Editing a nanobody against a Pseudomonas viridiflava LysR family transcriptional regulator

Target sequence: MINHPQHKKYFAMRRLNLNHLHTFSLVIAHGSFSAAAERLHLTQPAVSLQVRQLEDQLNLRLIERVGKRLKPTSAGGALLQHISRTAAVVEDTLL

Starting nanobody: EVQLVESGGGLVQPGGSLRLSCAASGFGFEYFRMSWVRQAPGKGLEWVSYIMPKGDTTNYADSVKGRFTISRDNSKNTLYLQMNSLRAEDTASYYCARLEFFFASFDVWGQGTLVTVSS

In silico complex, binder last:
Amino acid sequence: MINHPQHKKYFAMRRLNLNHLHTFSLVIAHGSFSAAAERLHLTQPAVSLQVRQLEDQLNLRLIERVGKRLKPTSAGGALLQHISRTAAVVEDTLL
Amino acid sequence: EVQLVESGGGLVQPGGSLRLSCAASGFGFEYFRMSWVRQAPGKGLEWVSYIMPKGDTTNYADSVKGRFTISRDNSKNTLYLQMNSLRAEDTASYYCARLEFFFASFDVWGQGTLVTVSS
């Protein structure tokens, strides 16, 4: 019998790859895998693989296509908010 | 097309108030930190304030704390800056800017709106 909410919370606490998080964020910011790849000096297949590896690690879909545009899923949107909070904290600490 | 358009600048007397708006389009506004940055005539860029994607957390430069309030309305894709108790040193072009997720840098800028504080 599960005491429900803590299992979801601990499931998401595995070590995350910051490069994969950064790559995911650039795909959303530039609206395409190819534009993110140019910014990162990587190939489009490499960017796609990094995002998939992140999705597999989290067991969550993070990006969906709506028409011609890429949009974060609900989980992807939540992750972007956490990325922003983490970046702000690190920025404050390093200053 | 990703675009930021500022409005609401003008001439105002010291001690006065002004509200700036920034209309965003072409991107998921609600996912990004947004910032105001200003440039006084003949000076460099000065960061003014940022606001988190949900609008729940804000941060201000010391020079404007207590006088300026940043806010956003994600349903209207609009960023705001309420400026109170204006001083001559607040005279500047005010720019709306989108923050990158991982870096303290700005990847999309508006064209700016001029605020002049003068007697």
């Amino acid at each position: 019998m599960i005491n429900h909410p803590q299992h979801k919370k601990y499931f998401a606490m595995r070590r995350l790859n910051l490069n994969h998080l950064h790559t995911f964020s650039l795909v959303i910011a530039h609206g395409s895998f190819s534009a993110a790849a140019e910014r990162l000096h990587l190939t489009q297949p490499a960017v796609s693989l990094q995002v998939r590896q992140l999705e597999d690690q989290l067991n969550l879909r993070l990006i969906e296509r709506v028409g011609k545009r890429l949009k974060p899923t609900s989980a992807g949107g939540a992750l972007l908010q956490h990325i922003s909070r983490t970046a702000a904290v690190v920025e404050d600490t390093l200053l | 097309e990703v675009q930021l358009v500022e409005s609401g600048g003008g001439l105002v007397q010291p001690g006065g108030s002004l509200r700036l708006s920034c209309a965003a389009s072409g991107f998921g506004f609600e996912y990004f930190r947004m910032s105001w940055v200003r440039q006084a005539p003949g000076k460099g860029l000065e960061w003014v304030s940022y606001i988190m994607p949900k609008g729940d957390t804000t941060n201000y430069a010391d020079s404007v704390k207590g006088r300026f309030t940043i806010s956003r309305d994600n349903s209207k894709n609009t960023l705001y800056l309420q400026m109170n108790s204006l001083r001559a040193e607040d005279t500047a072009s005010y720019y709306c800017a989108r923050l990158e997720f991982f870096f303290a840098s700005f990847d999309v800028w508006g064209q700016g709106t001029l605020v002049t504080v003068s007697s």

The site is mostly helical, spanning target residues 18 to 39 and 72 to 95, with nonpolar side chains such as Leu21, Leu80 and Ile83 alongside charged Arg39, Glu91 and Asp92. All three nanobody CDR loops reach it. Numbering is sequential along each chain, rather than by an antibody scheme. The structures and binding effects described here may be plausible, but all are predictions, not measurements.

Every edit is in the binder. Each variant is compared with the parent sequence, the best design so far.

1. Problem: What does Pro53Tyr/Phe101Lys do to the starting design? Solution: Predicted affinity falls sharply. Originally, CDR2 Pro53 rests against target Ser84, and CDR3 Phe101 against target Ser25 and Leu80. The variant cannot be placed reliably. A charge beside leucine may be costly, but the lost proline could also matter.

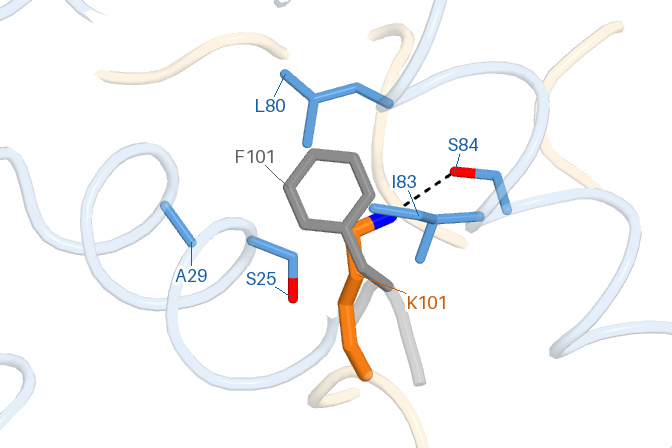
Phe101Lys near target Ser25, Leu80 and Ile83, with the old side chain gray, the new one orange and target residues blue. Only one of the repeated predictions is pictured each time, with dashes for its possible hydrogen bonds; a bond that most other predictions lack is treated as absent in the text.

2. Problem: How does Arg33Ala/Arg98Phe fare? Solution: It is expected to be a much weaker binder. CDR1 Arg33 normally touches target Ser84 and forms a salt bridge with Glu91, while CDR3 Arg98 hydrogen-bonds to the backbone of target Ala29. Neither replacement side chain can make those polar bonds, which may explain why no dependable binding arrangement emerges.

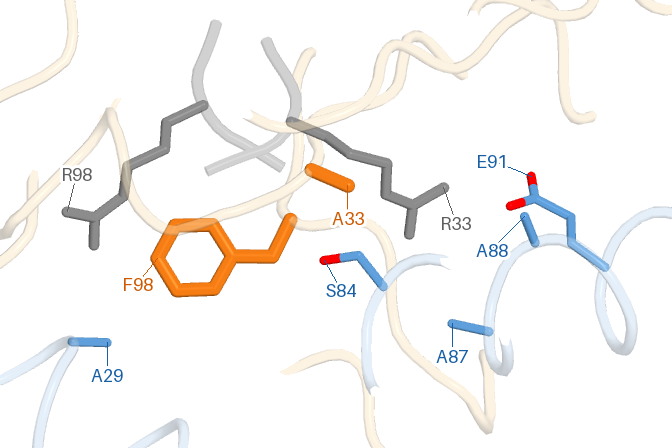
Arg33Ala/Arg98Phe with target Ala29, Ser84 and Glu91.

3. Problem: What follows from Lys54Phe/Glu100Ser/Phe103Leu? Solution: The variant ranks worse. In CDR2, Phe54 keeps lysine's contact with target Gln81. In CDR3, Ser100 gives up the salt bridge to target Arg39, and position 103 moves from target His22 to Val90 and Glu91. Losing the bridge without a replacement contact may contribute.

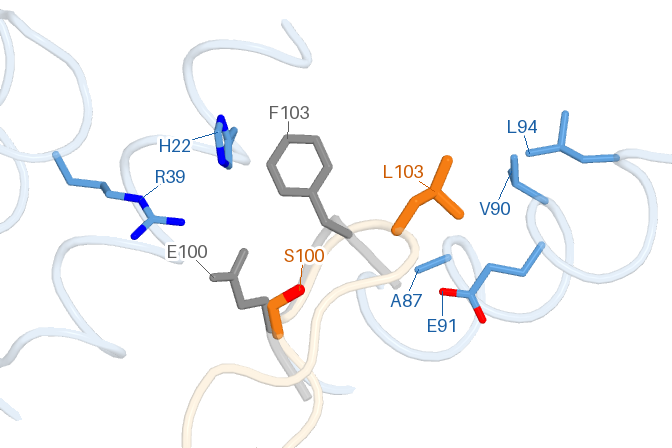
Phe103Leu and Glu100Ser with target His22, Arg39, Val90 and Glu91.

4. Problem: What is the effect of Tyr31Lys/Tyr50Phe/Phe101Met? Solution: Predicted affinity drops steeply. In the parent sequence, CDR1 Tyr31 lies against target Pro72, Gly77 and Leu80, CDR2 Tyr50 against Ala88, and Phe101 against Ser25 and Leu80. The variant's placement is uncertain, but removing both rings beside target Leu80 is a plausible cause.

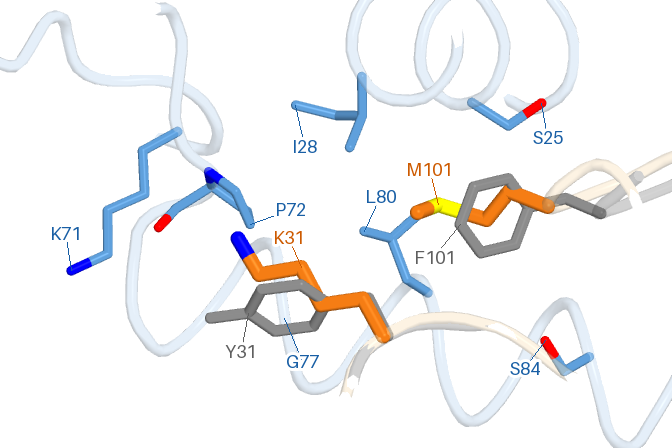
Phe101Met and Tyr31Lys, laid onto the earlier design's pose, near target Ser25, Pro72 and Leu80.

5. Problem: How does Phe32Tyr/Lys54Arg/Phe101Leu compare? Solution: It ranks far worse. The original side chains meet target Ala29 (from CDR1 Phe32), Gln81 (from Lys54), and Ser25 and Leu80 (from Phe101). Although the edits are chemically conservative, no trustworthy complex results, and the contacts do not explain why.

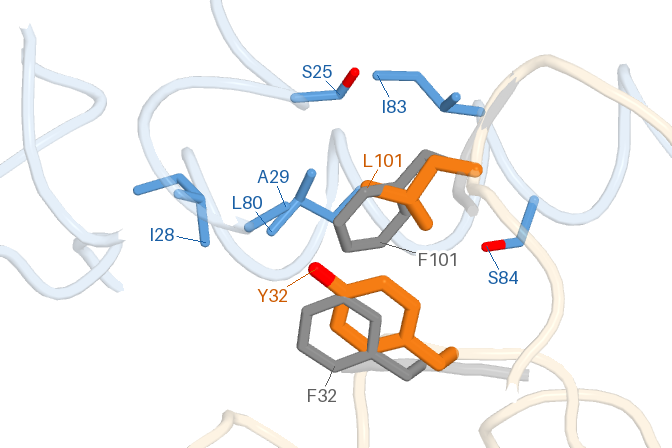
Phe101Leu and Phe32Tyr near target Ser25, Ala29 and Leu80.

6. Problem: What happens with Tyr50Trp/Thr57Arg/Phe103Gly? Solution: Predicted affinity rises, and this becomes the parent sequence. Trp50 stays against target Ala88. CDR2 Arg57 forms a salt bridge with target Asp92, where threonine had no stable partner. Gly103 gives up target His22 and only grazes Glu91. The new charge pair may help, though it is not tested alone.

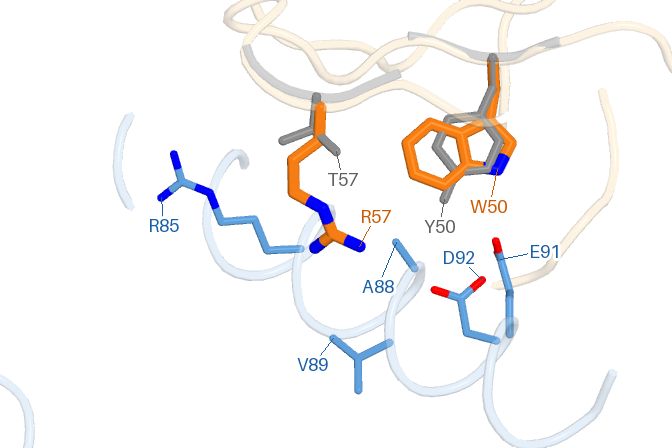
Tyr50Trp and Thr57Arg with target Ala88 and Asp92.

7. Problem: Where does Pro53Ser/Phe101Leu rank? Solution: It ranks far worse. In the parent sequence, Pro53 touches target Gln81 and Ser84, and Phe101 still meets Ser25 and Leu80. The variant finds no convincing position. Serine may loosen a loop that proline holds in shape, or leucine may fit poorly.

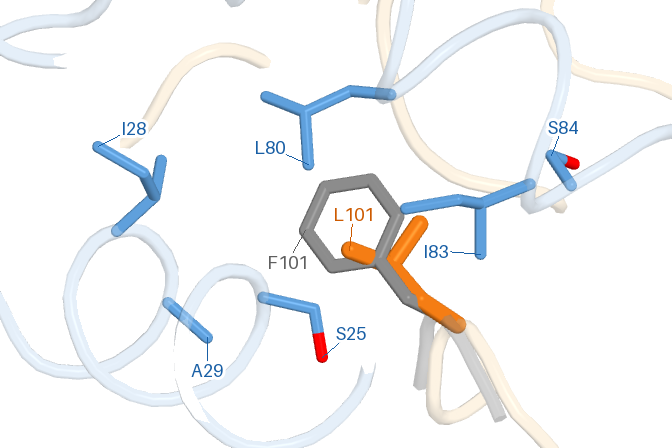
Phe101Leu near target Ser25, Leu80 and Ile83.

8. Problem: What does Met52Leu/Phe101Ser/Ala104Arg do? Solution: The variant is expected to be a stronger binder and is carried forward. CDR2 Leu52 keeps target Arg85 but leaves Ser84. Ser101 only brushes the patch around target Ser25 and Leu80, and CDR3 Arg104 has no steady partner where alanine grazed Glu91. Elsewhere, binder Phe32, Arg33 and Arg98 gain packing against target Ile28, Ala88 and Ala29, respectively, while Arg33 loses Ser84 and binder Phe102 loses Ser25. A small residue at 101 may let the loops settle differently.

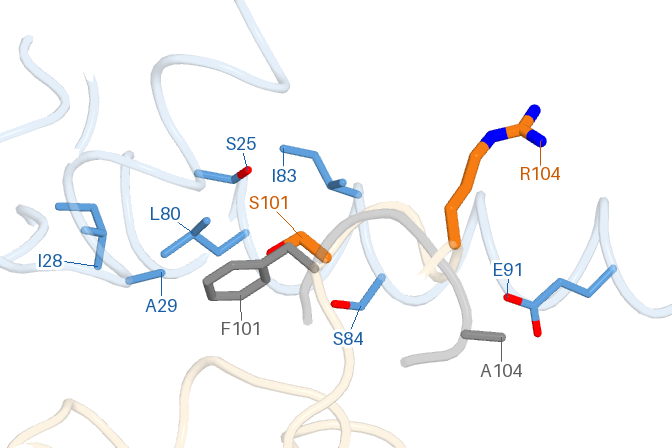
Phe101Ser and Ala104Arg with target Ser25, Leu80 and Glu91.

9. Problem: How does Leu52Ile/Lys54Arg/Arg57Gly perform? Solution: Predicted affinity falls a long way. Ile52 and Arg54 retain target Arg85 and Gln81, respectively. Gly57 loses arginine's contact, by now just a light touch on target Arg85. These modest changes do not account for so large a drop.

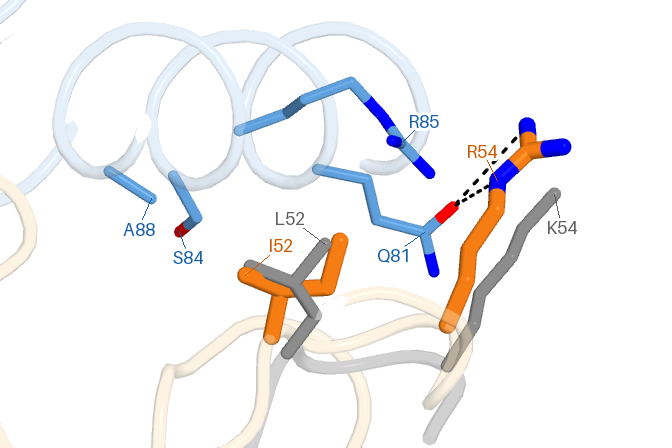
Leu52Ile and Lys54Arg with target Gln81 and Arg85.

10. Problem: What comes of Leu52Met/Ser101Phe? Solution: This ranks worse. Met52 regains target Ser84, and Phe101 again presses against Ser25 and Leu80. However, binder Phe32, Arg33 and Pro53 lose target Ile28, Ala88 and Gln81, respectively. Since Arg104 stays, the comparison favors Leu52 and Ser101 as a pair, perhaps because they let neighboring residues approach the target.

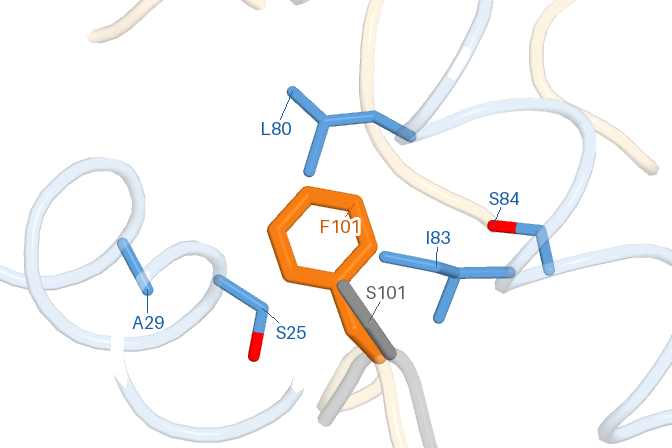
Ser101Phe near target Ser25, Leu80 and Ser84.

11. Problem: What is predicted for Arg33Trp/Leu52Ile/Ser105Tyr? Solution: A much weaker binder is expected. Trp33 covers target Ala87, Ala88 and Glu91 but cannot form the salt bridge. Ile52 adds target Ser84, and CDR3 Tyr105 loses serine's faint contact with Arg39. CDR1 also shifts: Tyr31 trades target Gly77 for Ile28 and Ala29, and Phe32 trades Ile28 for His30. Extra packing apparently cannot replace the charge pair, although the other edits may contribute.

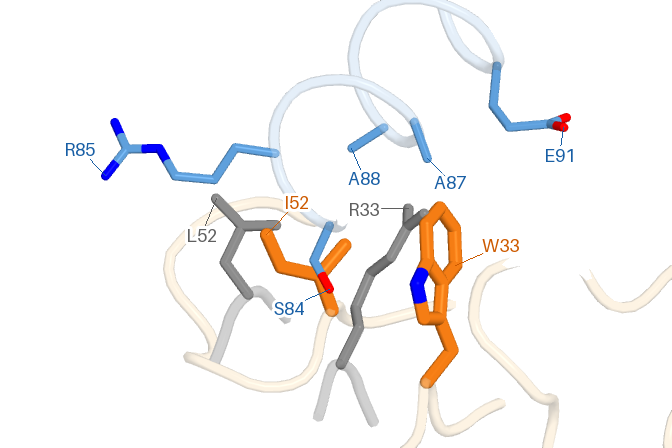
Arg33Trp and Leu52Ile with target Arg85, Ala88 and Glu91.

12. Problem: How does Trp50Arg/Leu52Lys/Pro53Leu fare? Solution: It ranks far worse. The original CDR2 residues cover target Ala88, Arg85, Gln81 and Ser84, and the variant has no reliable placement. New positive charges near target Arg85 could be repelled, and the loop also loses proline's rigidity.

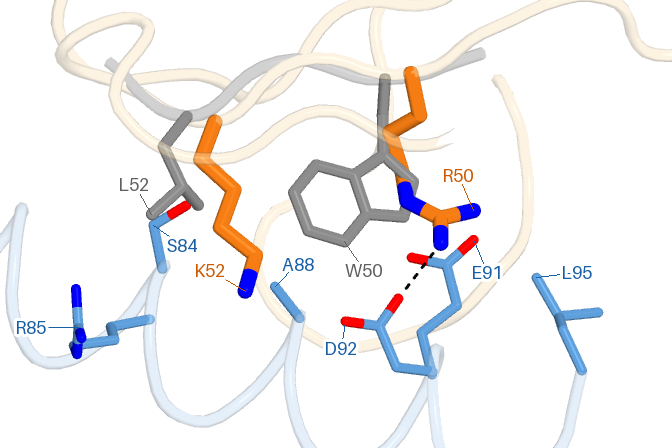
Trp50Arg and Leu52Lys near target Arg85, Ala88 and Asp92.

13. Problem: What does Trp50Tyr/Lys54Phe/Ser105Gly change? Solution: Predicted affinity falls sharply. Tyr50 keeps target Ala88 and adds a hydrogen bond to Asp92. Phe54 still meets target Gln81, while Gly105 loses the slight touch on Arg39. Binder Phe32 and Arg98 lose packing against target Ile28 and Ala29, respectively. Those losses may outweigh the new bond.

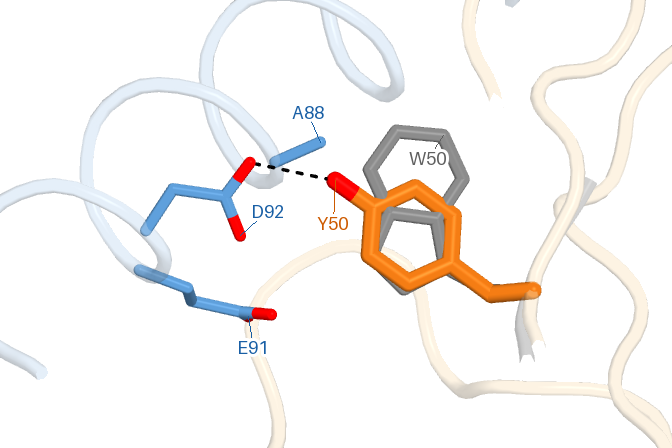
Trp50Tyr with target Ala88, Glu91 and Asp92.

14. Problem: What is the effect of Trp50Tyr/Glu100Val? Solution: It ranks better and becomes the parent sequence. Tyr50 again hydrogen-bonds to target Asp92, suggesting that the preceding variant suffers from its other edits. Val100 exchanges the salt bridge with target Arg39 for packing against Ser25, Leu26 and Ala29. Binder Ser101 gains a hydrogen bond to target His22, and binder Phe102 trades His22 for Thr86. The bridge is thus dispensable here, perhaps because valine, unlike the earlier serine, supplies nonpolar contact instead.

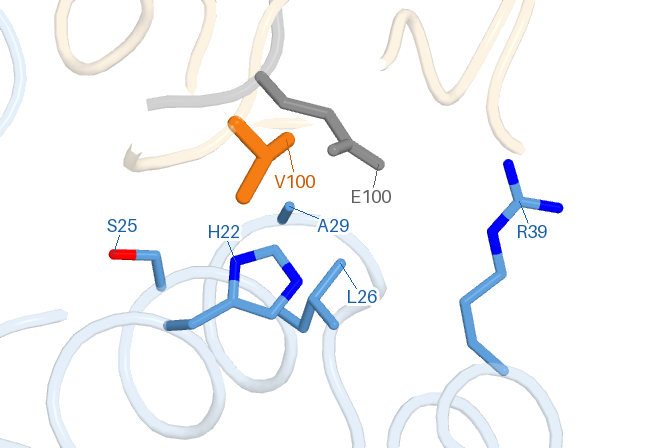
Glu100Val with target Ser25, Leu26, Ala29 and Arg39.

15. Problem: How does Pro53Ser/Val100Tyr/Asp107Glu compare? Solution: It is expected to be a far weaker binder. Ser53 leaves target Ser84 and scarcely reaches Gln81, while Tyr100 retains only Leu26. CDR3 Glu107 forms a salt bridge with target Arg39, replacing hydrogen bonds to His30 and Arg39. Binder Ser101 loses its bond to target His22, and binder Arg33 and Leu52 lose packing too. The larger side chains may displace CDR3.

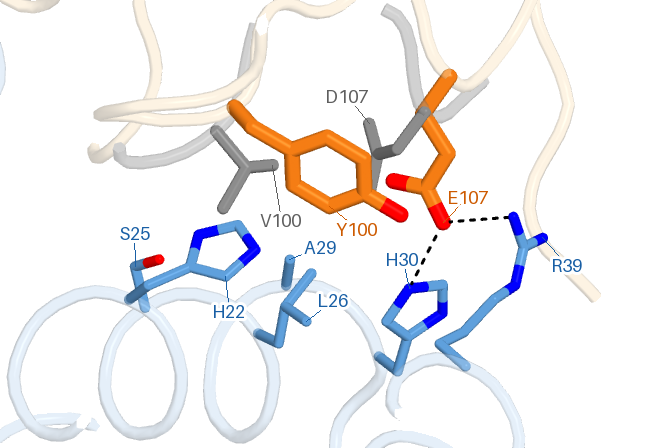
Val100Tyr and Asp107Glu with target Leu26, His30 and Arg39.

16. Problem: What follows from Phe32Lys/Leu52Ala/Gly103Leu? Solution: Predicted affinity drops greatly. In the parent sequence, Phe32 covers target Ile28 and Ala29, Leu52 meets Ser84 and Arg85, and Gly103 skims Glu91. The variant's position is unresolved, but a charge on a nonpolar patch, reduced packing and added bulk could each hurt.

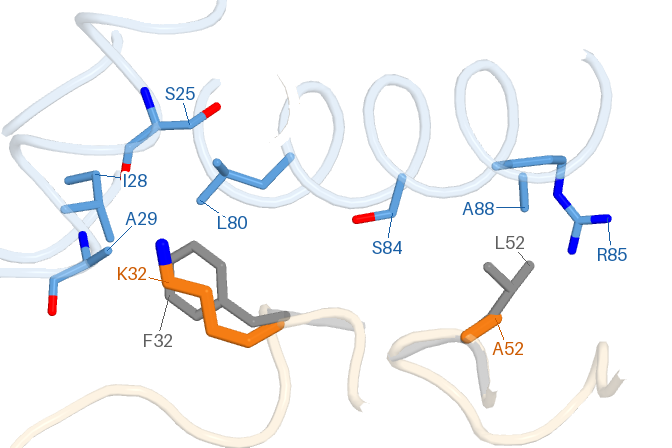
Phe32Lys and Leu52Ala, laid onto the earlier design's pose, near target Ile28, Ala29 and Arg85.

Variant 14 is the best overall. It ranks far better than the start, with a confidently predicted interface, and carries Met52Leu/Thr57Arg/Glu100Val/Phe101Ser/Phe103Gly/Ala104Arg.

Final sequence: EVQLVESGGGLVQPGGSLRLSCAASGFGFEYFRMSWVRQAPGKGLEWVSYILPKGDRTNYADSVKGRFTISRDNSKNTLYLQMNSLRAEDTASYYCARLVSFGRSFDVWGQGTLVTVSS

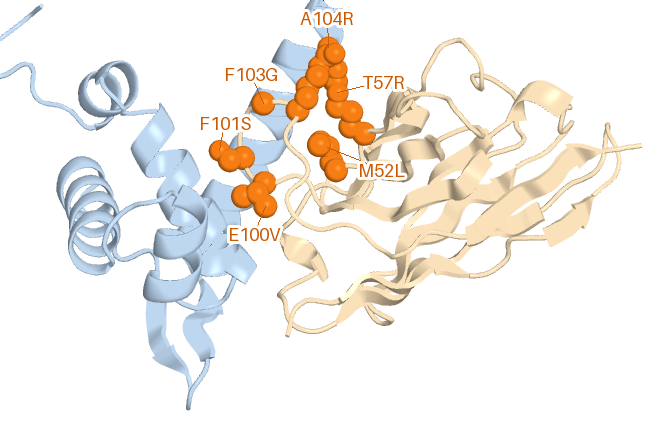
The whole final complex, with the target pale blue, the binder pale orange and side chains that differ from the start as orange spheres.

What does this target want? The predictions favor nonpolar cover bordered by well-placed polar bonds. Binder rings Tyr31 and Phe32 cover the target around Leu80 and Ile28. Phe102, never edited, lies against target Leu18, Leu21, Ile83, Thr86 and Ala87, and Leu52 and Pro53 line the target helix from Gln81 to Arg85. Nearby in CDR3, compact residues are favored: nonpolar Val100, hydrogen-bonding Ser101 and Gly103.

The target's acids suit positive charges and hydrogen-bond donors: binder Arg33 pairs with Glu91, and binder Tyr50, Arg57 and Asn59 engage Asp92. Binder Asp56 pairs with target Arg85, while binder Arg98 and Asp107 bond to target Ala29 and His30, respectively.

The predictions argue against replacing binder Arg33, Pro53 or Lys54, putting lysine at 31 or 32, or using isoleucine at 52, tyrosine at 100, or leucine, methionine or lysine at 101. Each was tested only alongside other edits, so these cautions remain inferences.